Scientist: How does a small protein grip a surface where charged side chains, histidines and hydrophobic patches lie side by side? That is the problem posed by the strands and loops of our target, a UBC core domain-containing protein from sordariomyceta.

Target sequence: MTKHLQRRLLRDITELQQEPYPSVSLHTRDDDLRRACLVLRPEGWMPMHTTVIFVDRYPLVAPQIMMNTVVNHPNVIGSYICASVLNTFEGYTPSYTLKGIAIQMLSFFNS

Starting minibinder, 65 residues: QYRKYSAEELRRKVEEYYKRRGITKKKIRIYVFKDGSLDLDVDVPGQFPKPFYQLIREIEEEEAQ

Modelled complex:
């Protein structure tokens, strides 16, 4: 893992730990910062458990976020979440942190 | 609502699932929450990630055969 990627991941993780956001929780393990469990609690939904995988080119490329909860939503197909904020070539921008992405995902399910 | 498996049971089932496929190189990460529920991330080098619900479904289908 590159030094820049490690530094960015620590910043993203620390941001959520020090400035928690309602309805978002992040669960990490020390053995690999590139993978995490992100739990979203959008209003009107059961808690949504996701796996976040930060690819080598993060933050230039959006993290892969897979849905682990069975969710009945027209833009959730199995584990795939069809959201522009998760698409590097649409609504994703490297200026998003993980917290920013999570907030956008809450908005996505609340709309 | 129900917690179907303990963390130990889940680890054993996942180990056996990959053993049947000849896959020994993997990292199994089980997250245990305060309410007793679990989450799972299995990192298999060179394989596309498989979500927890799909892995469990496949395991249970194989056990029923």
């Amino acid at each position: 893992m590159t030094k820049h990627l490690q530094r960015r991941l620590l910043r993203d993780i620390t941001e959520l730990q020090q400035e928690p956001y309602p309805s978002v929780s992040l669960h990490t393990r020390d053995d690999d910062l590139r993978r995490a469990c992100l739990v979203l609690r959008p209003e009107g939904w059961m808690p949504m458990h996701t796996t976040v995988i930060f690819v080598d080119r993060y933050p230039l490329v959006a993290p892969q976020i897979m849905m682990n909860t069975v969710v009945n939503h027209p833009n959730v197909i199995g584990s795939y979440i069809c959201a522009s904020v998760l698409n590097t070539f649409e609504g994703y921008t490297p200026s998003y942190t993980l917290k920013g992405i999570a907030i956008q995902m809450l908005s996505f399910f609340n709309s | 609502q129900y917690r179907k498996y303990s963390a130990e049971e889940l680890r054993r089932k996942v180990e056996e699932y990959y053993k049947r496929r000849g896959i020994t190189k993997k990292k199994i990460r089980i997250y245990v929450f305060k309410d007793g529920s679990l989450d799972l991330d299995v990192d298999v080098p060179g394989q596309f990630p498989k979500p927890f619900y799909q892995l469990i479904r496949e395991i249970e289908e194989e056990e029923a055969q």

Colleague: It has to cover the nonpolar patches while finding partners for the polar groups it buries. Everything said here about structures and binding comes from computational prediction, not measurement.

Scientist: The first step mutates the binder with D43S and F52A. Asp43 forms a salt bridge with target Arg35, while Phe52 rests against target Asn68 and makes a backbone hydrogen bond to it. What happens?

Colleague: The pair is predicted to be strongly damaging, and no reliable binding pose emerges. Losing a charge pair and an aromatic surface together may be too much, so the starting design stays.

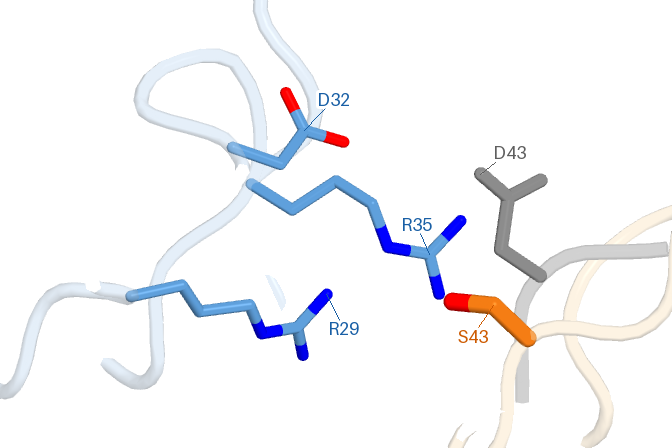
D43S is shown near target Arg29, Asp32 and Arg35, with the old side chain gray, the new one orange and target residues blue. Dashes in these pictures mark polar contacts in a single prediction; the text follows the consensus of the predictions, so the two can differ.

Scientist: What about F33P and D41L? Phe33 lies against target His27, Val39 and His49, and Asp41 pairs with target Arg35.

Colleague: These are predicted to be severely damaging, leaving the binder's placement uncertain. Proline lacks the backbone NH used in strand pairing, and leucine cannot form a salt bridge, so either could be responsible.

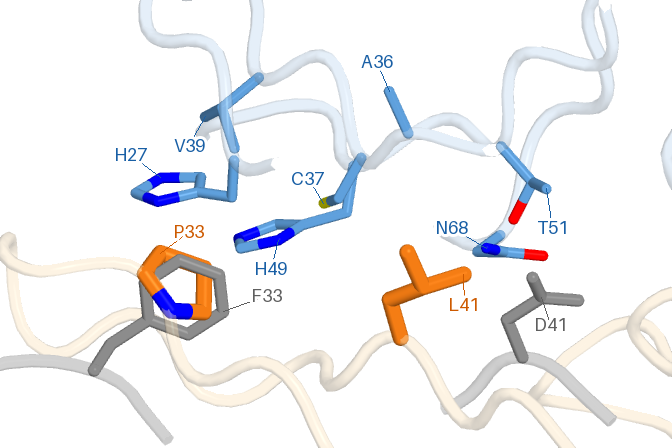
F33P and D41L appear with target His27, Val39, His49 and Thr51.

Scientist: And F33Y with D43N, altering that same ring and the aspartate beside target Asp32 and Arg35?

Colleague: Though conservative, they are predicted to be very damaging, with no dependable pose. The added hydroxyl may fit poorly, or the neutral amide may hold the arginine less well.

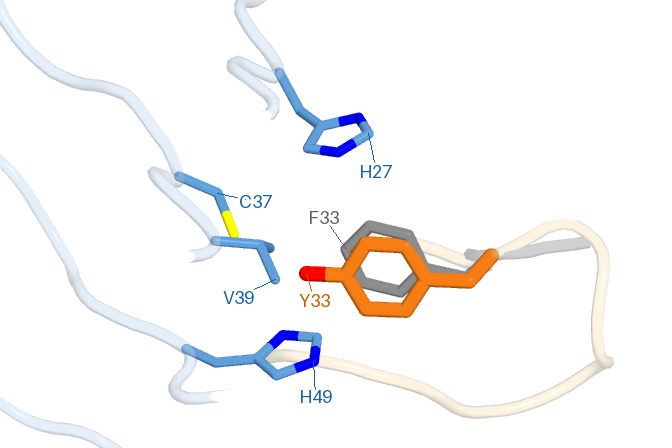
F33Y is overlaid on the earlier pose beside target His27, Cys37, Val39 and His49.

Scientist: Next come Y31W and D39N. Tyr31 contacts target His27, Arg29 and Cys37. Asp39 touches target Cys37 and hydrogen-bonds to target His49.

Colleague: This step is predicted to be highly advantageous, and both mutations enter the best design so far. Trp31 keeps the old contacts and adds target Ala36. Asn39 trades the histidine hydrogen bond for bonds to target Asn68 and the backbone of target Thr50. Binder Phe33 and Asp41 also gain packing. The larger ring probably covers more surface, while an amide can donate hydrogen bonds that aspartate cannot, but the credit cannot be divided.

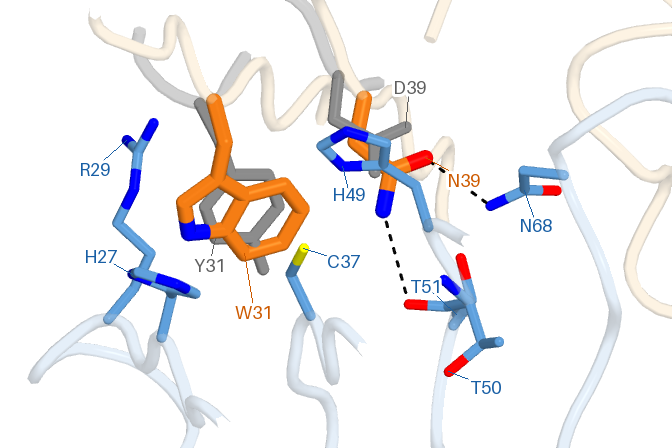
Y31W and D39N are shown with target His27, Arg29, Cys37, His49, Thr50 and Asn68.

Scientist: From there, what do P49F and F52M do? Loop residue Pro49 sits against target Ile53 and Met66, and helix residue Phe52 against target Asn68.

Colleague: They are predicted to be damaging. Met52 preserves its position's contacts, but Phe49 reaches only target Met66, and binder Tyr53 loses its hydrogen bond to target Ser79. Proline's rigidity may help hold this region in place.

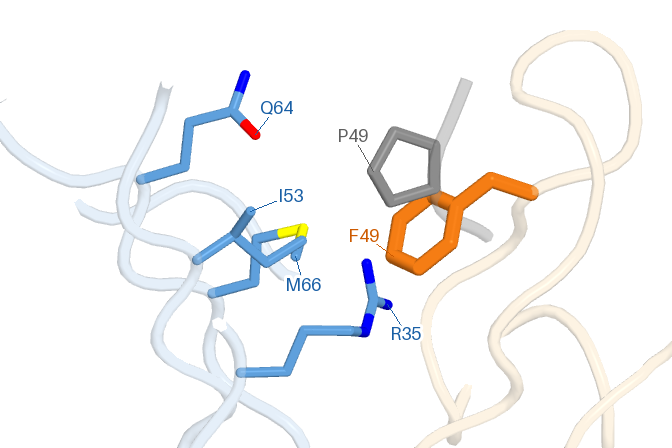
P49F appears near target Ile53, Gln64 and Met66.

Scientist: How about Q1R and V42S? The terminal Gln1 leans on target His49, while Val42, in the second strand, only grazes target Arg35.

Colleague: The combination is predicted to be heavily damaging and yields no trustworthy pose. Arginine may suit the terminus poorly, or serine may weaken a strand that valine supports.

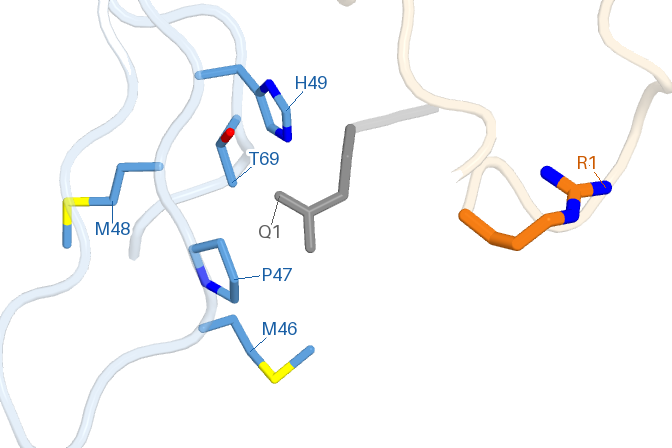
Q1R is overlaid on the earlier pose near target Pro47, His49 and Thr69.

Scientist: Then K27Y and D41E? Lys27 forms a salt bridge with target Asp31. Asp41 forms one with target Arg35 and touches target Thr51.

Colleague: Together they are predicted to be strongly damaging, and the binder cannot be placed with confidence. Tyrosine removes a positive charge, while glutamate keeps its charge but may overreach its partner.

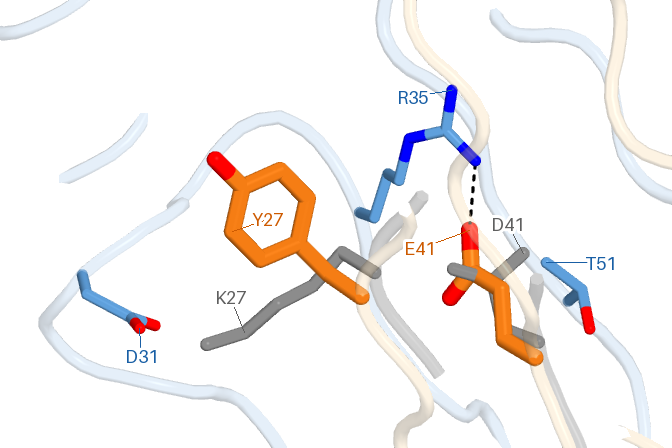
D41E and K27Y are shown with target Asp31, Arg35 and Thr51.

Scientist: Consider Q1K and N39L. Both old residues touch target His49, and Asn39 hydrogen-bonds to target Thr50 and Asn68.

Colleague: That step is predicted to be severely damaging, without a settled pose. Leucine's side chain cannot make those hydrogen bonds, a plausible cause, though the lysine may contribute.

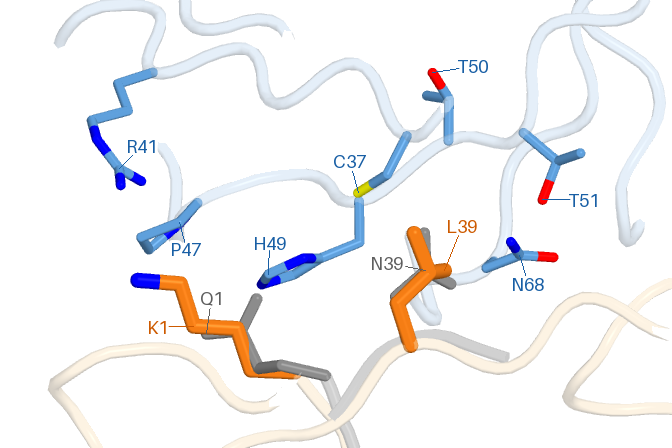
N39L and Q1K are overlaid on the earlier pose with target Pro47, His49, Thr50 and Asn68.

Scientist: What of W31N and D43E? Trp31 covers target His27, Arg29, Ala36 and Cys37, and Asp43 pairs with target Arg35.

Colleague: They are predicted to be very damaging, and no convincing complex forms. A small amide probably cannot replace the broad face of tryptophan.

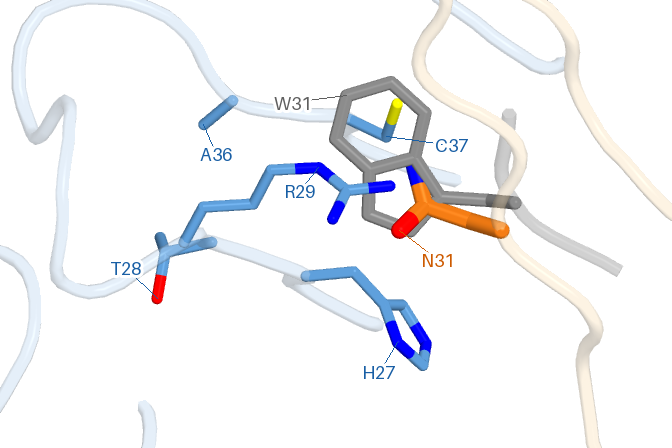
W31N appears with target His27, Arg29, Ala36 and Cys37.

Scientist: And I30E with V42S? The backbone of Ile30 hydrogen-bonds to target Arg29, whereas Val42 hardly meets the target.

Colleague: This pair is also predicted to be strongly damaging, with the pose unresolved. Both mutations remove branched hydrophobic residues that favor strands, so the binder's fold may suffer. V42S has now featured in two setbacks, though never alone.

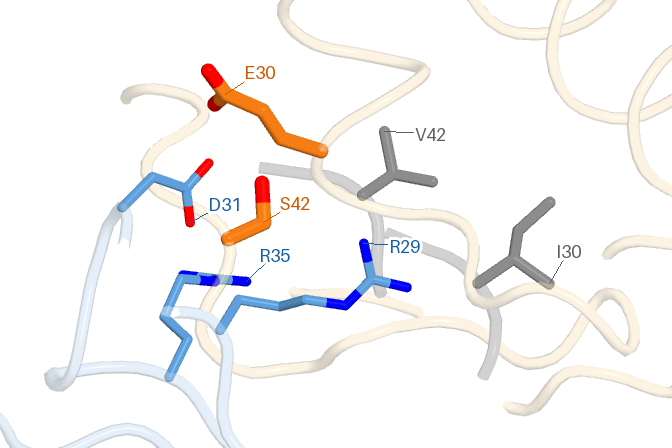
I30E and V42S are overlaid on the earlier pose near target Arg29, Asp31 and Arg35.

Scientist: Q1M and N39G revisit the glutamine on target His49 and the asparagine bonded to target Thr50 and Asn68. How do they fare?

Colleague: They are predicted to be damaging. Met1 touches target His49 and Asn68, but Gly39 makes no lasting contact, and binder Trp31, Asp41 and Pro49 each lose some packing. As with leucine, the missing amide at position 39 may be the cost.

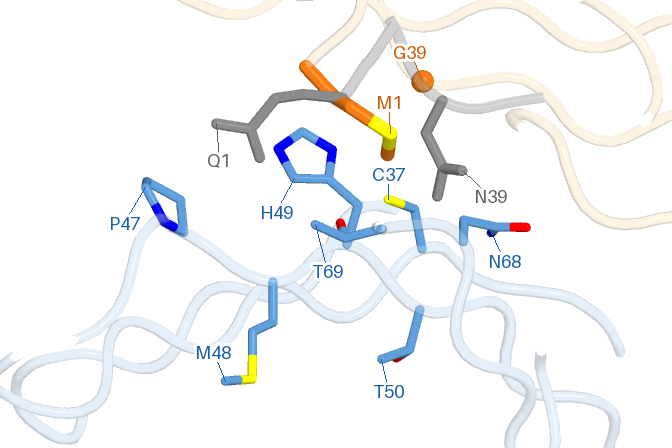
Q1M and N39G are shown with target Cys37, His49, Thr50 and Asn68.

Scientist: Now Q1N and K34E. Gln1 still rests on target His49, and loop residue Lys34 has no consistent target partner.

Colleague: The pair is predicted to be advantageous, so both join the best design so far. Asn1 keeps the histidine contact and hydrogen-bonds to target Thr69 and the backbone of target Pro47. Binder Leu38 gains a backbone hydrogen bond to target His49. The shorter amide seems to fit well here, although Glu34, which makes no steady contact, could help indirectly.

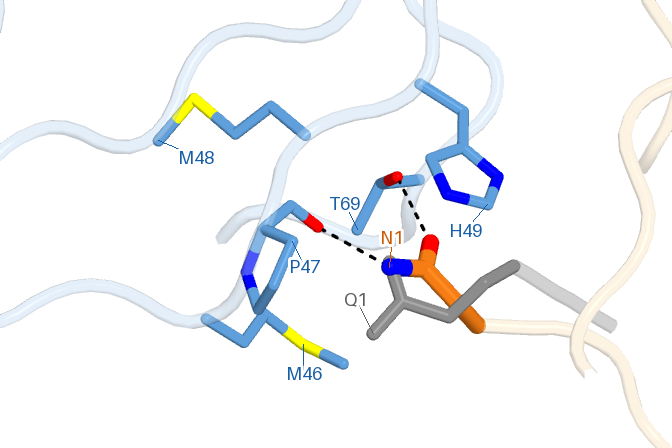
Q1N appears beside target Pro47, His49 and Thr69.

Scientist: On that design, what about V32A and D43E? Val32 has no regular target contact, and Asp43 pairs with target Arg35 near the like-charged target Asp32.

Colleague: These are predicted to be tolerated, with essentially no change, and are not carried forward. Glu43 keeps the same contacts, and Ala32 gains none. This suggests that losing Trp31 was the main problem when W31N accompanied D43E.

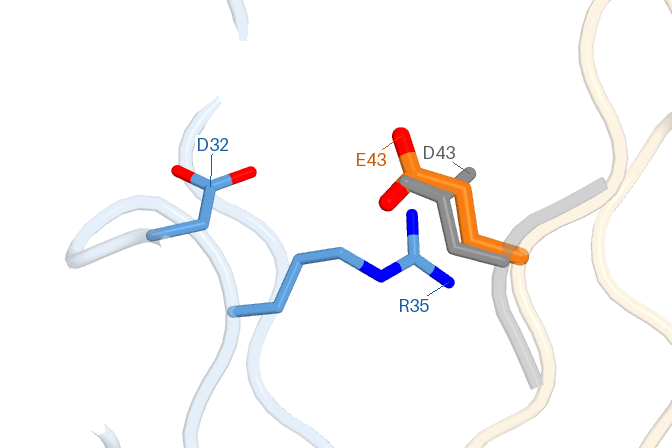
D43E is shown with target Asp32 and Arg35.

Scientist: Take N1Y and S37L. Asn1 bonds to target Pro47 and Thr69, while Ser37 just brushes target His49.

Colleague: This step is predicted to be severely damaging. Tyr1 touches only target Met46. Leu37 settles against target His49, but binder Leu38 loses its backbone bond there. The added bulk apparently cannot repay the lost hydrogen bonds.

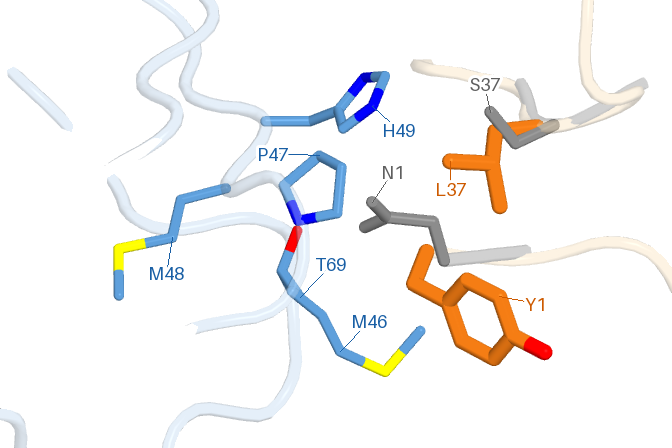
N1Y and S37L appear with target Met46, Pro47, His49 and Thr69.

Scientist: What about E16A in the first helix and Q47I in a loop? Neither old residue steadily touches the target.

Colleague: They are predicted to be strongly damaging. The new residues make no steady contact either, yet binder Asn1 loses its contacts while binder Ile28 and Ser37 gain hydrogen bonds. Direct contacts at the mutated sites do not explain this, though the fold or pose may shift.

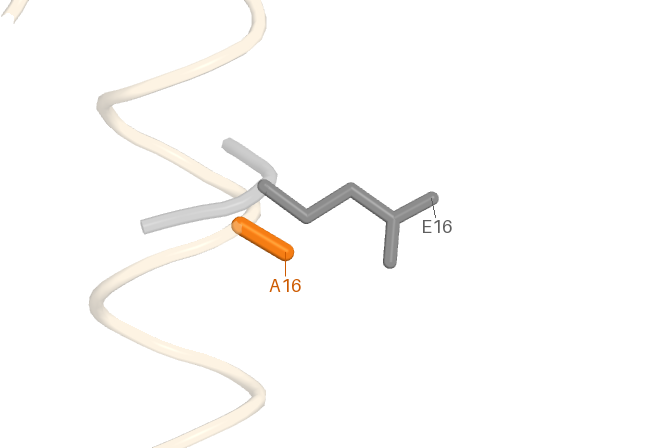
E16A is shown with the old binder laid onto the new pose and no target residue close enough to draw.

Scientist: And N1A with F52Y? Asn1 engages target Pro47, His49 and Thr69, and Phe52 lies against target Asn68.

Colleague: The pair is predicted to be damaging. Tyr52 keeps that packing, but Ala1 retains only target His49. Binder Ser37 gains a hydrogen bond, while binder Arg29, Trp31 and Leu38 each lose an interaction. Removing the side-chain amide at position 1 is a likely cause, though it is not isolated.

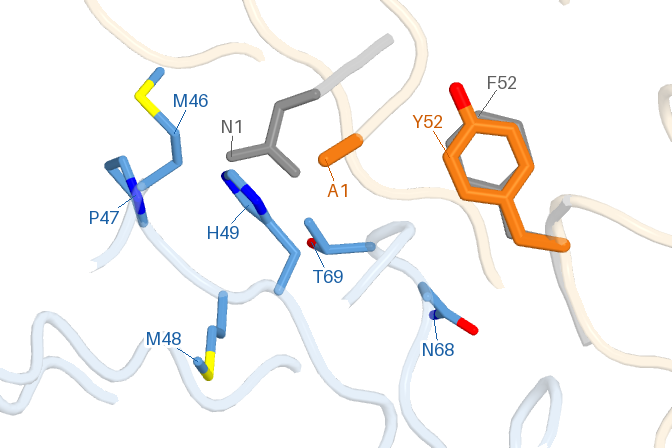
N1A and F52Y are shown with target Pro47, His49, Asn68 and Thr69.

Scientist: Which design is best overall?

Colleague: The one carrying Q1N, Y31W, K34E and D39N. Together they are predicted to be highly advantageous over the start, with a confidently modelled interface.

Final sequence: NYRKYSAEELRRKVEEYYKRRGITKKKIRIWVFEDGSLNLDVDVPGQFPKPFYQLIREIEEEEAQ

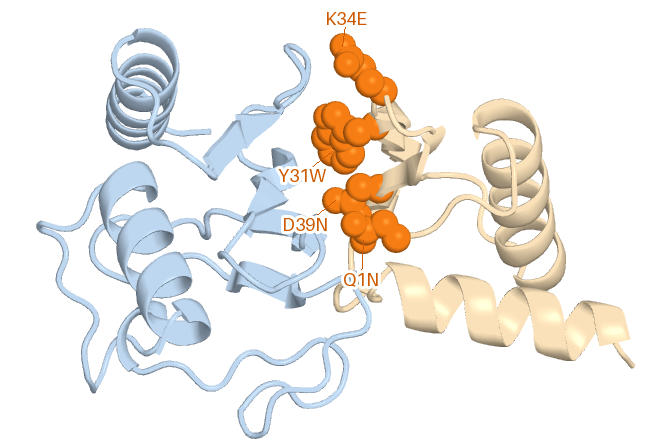
The whole final complex shows the target in pale blue, the binder in pale orange and side chains that differ from the start as orange spheres.

Scientist: So what does this target want from a binder?

Colleague: The predictions favor broad aromatic rings, Trp31 and Phe33, over the patch around target His27 and Cys37. They favor short amides too, with Asn39 reaching target Thr50 and Asn68, and Asn1 reaching target Pro47 and Thr69. Complementary charges flank this core: binder Lys27 and Arg29 face the acidic loop at target Asp31 and Asp32, while binder Asp41 and an acidic residue at 43 meet target Arg35. Binder Pro49, Phe52 and Tyr53 extend the packing.

Because mutations came in pairs, each preference is an inference. Still, the predictions argue against removing those charges or amides, placing bulky or positive side chains at position 1, and putting proline or polar residues in place of the strands' hydrophobic ones. Even positions away from the interface cannot be assumed free to change.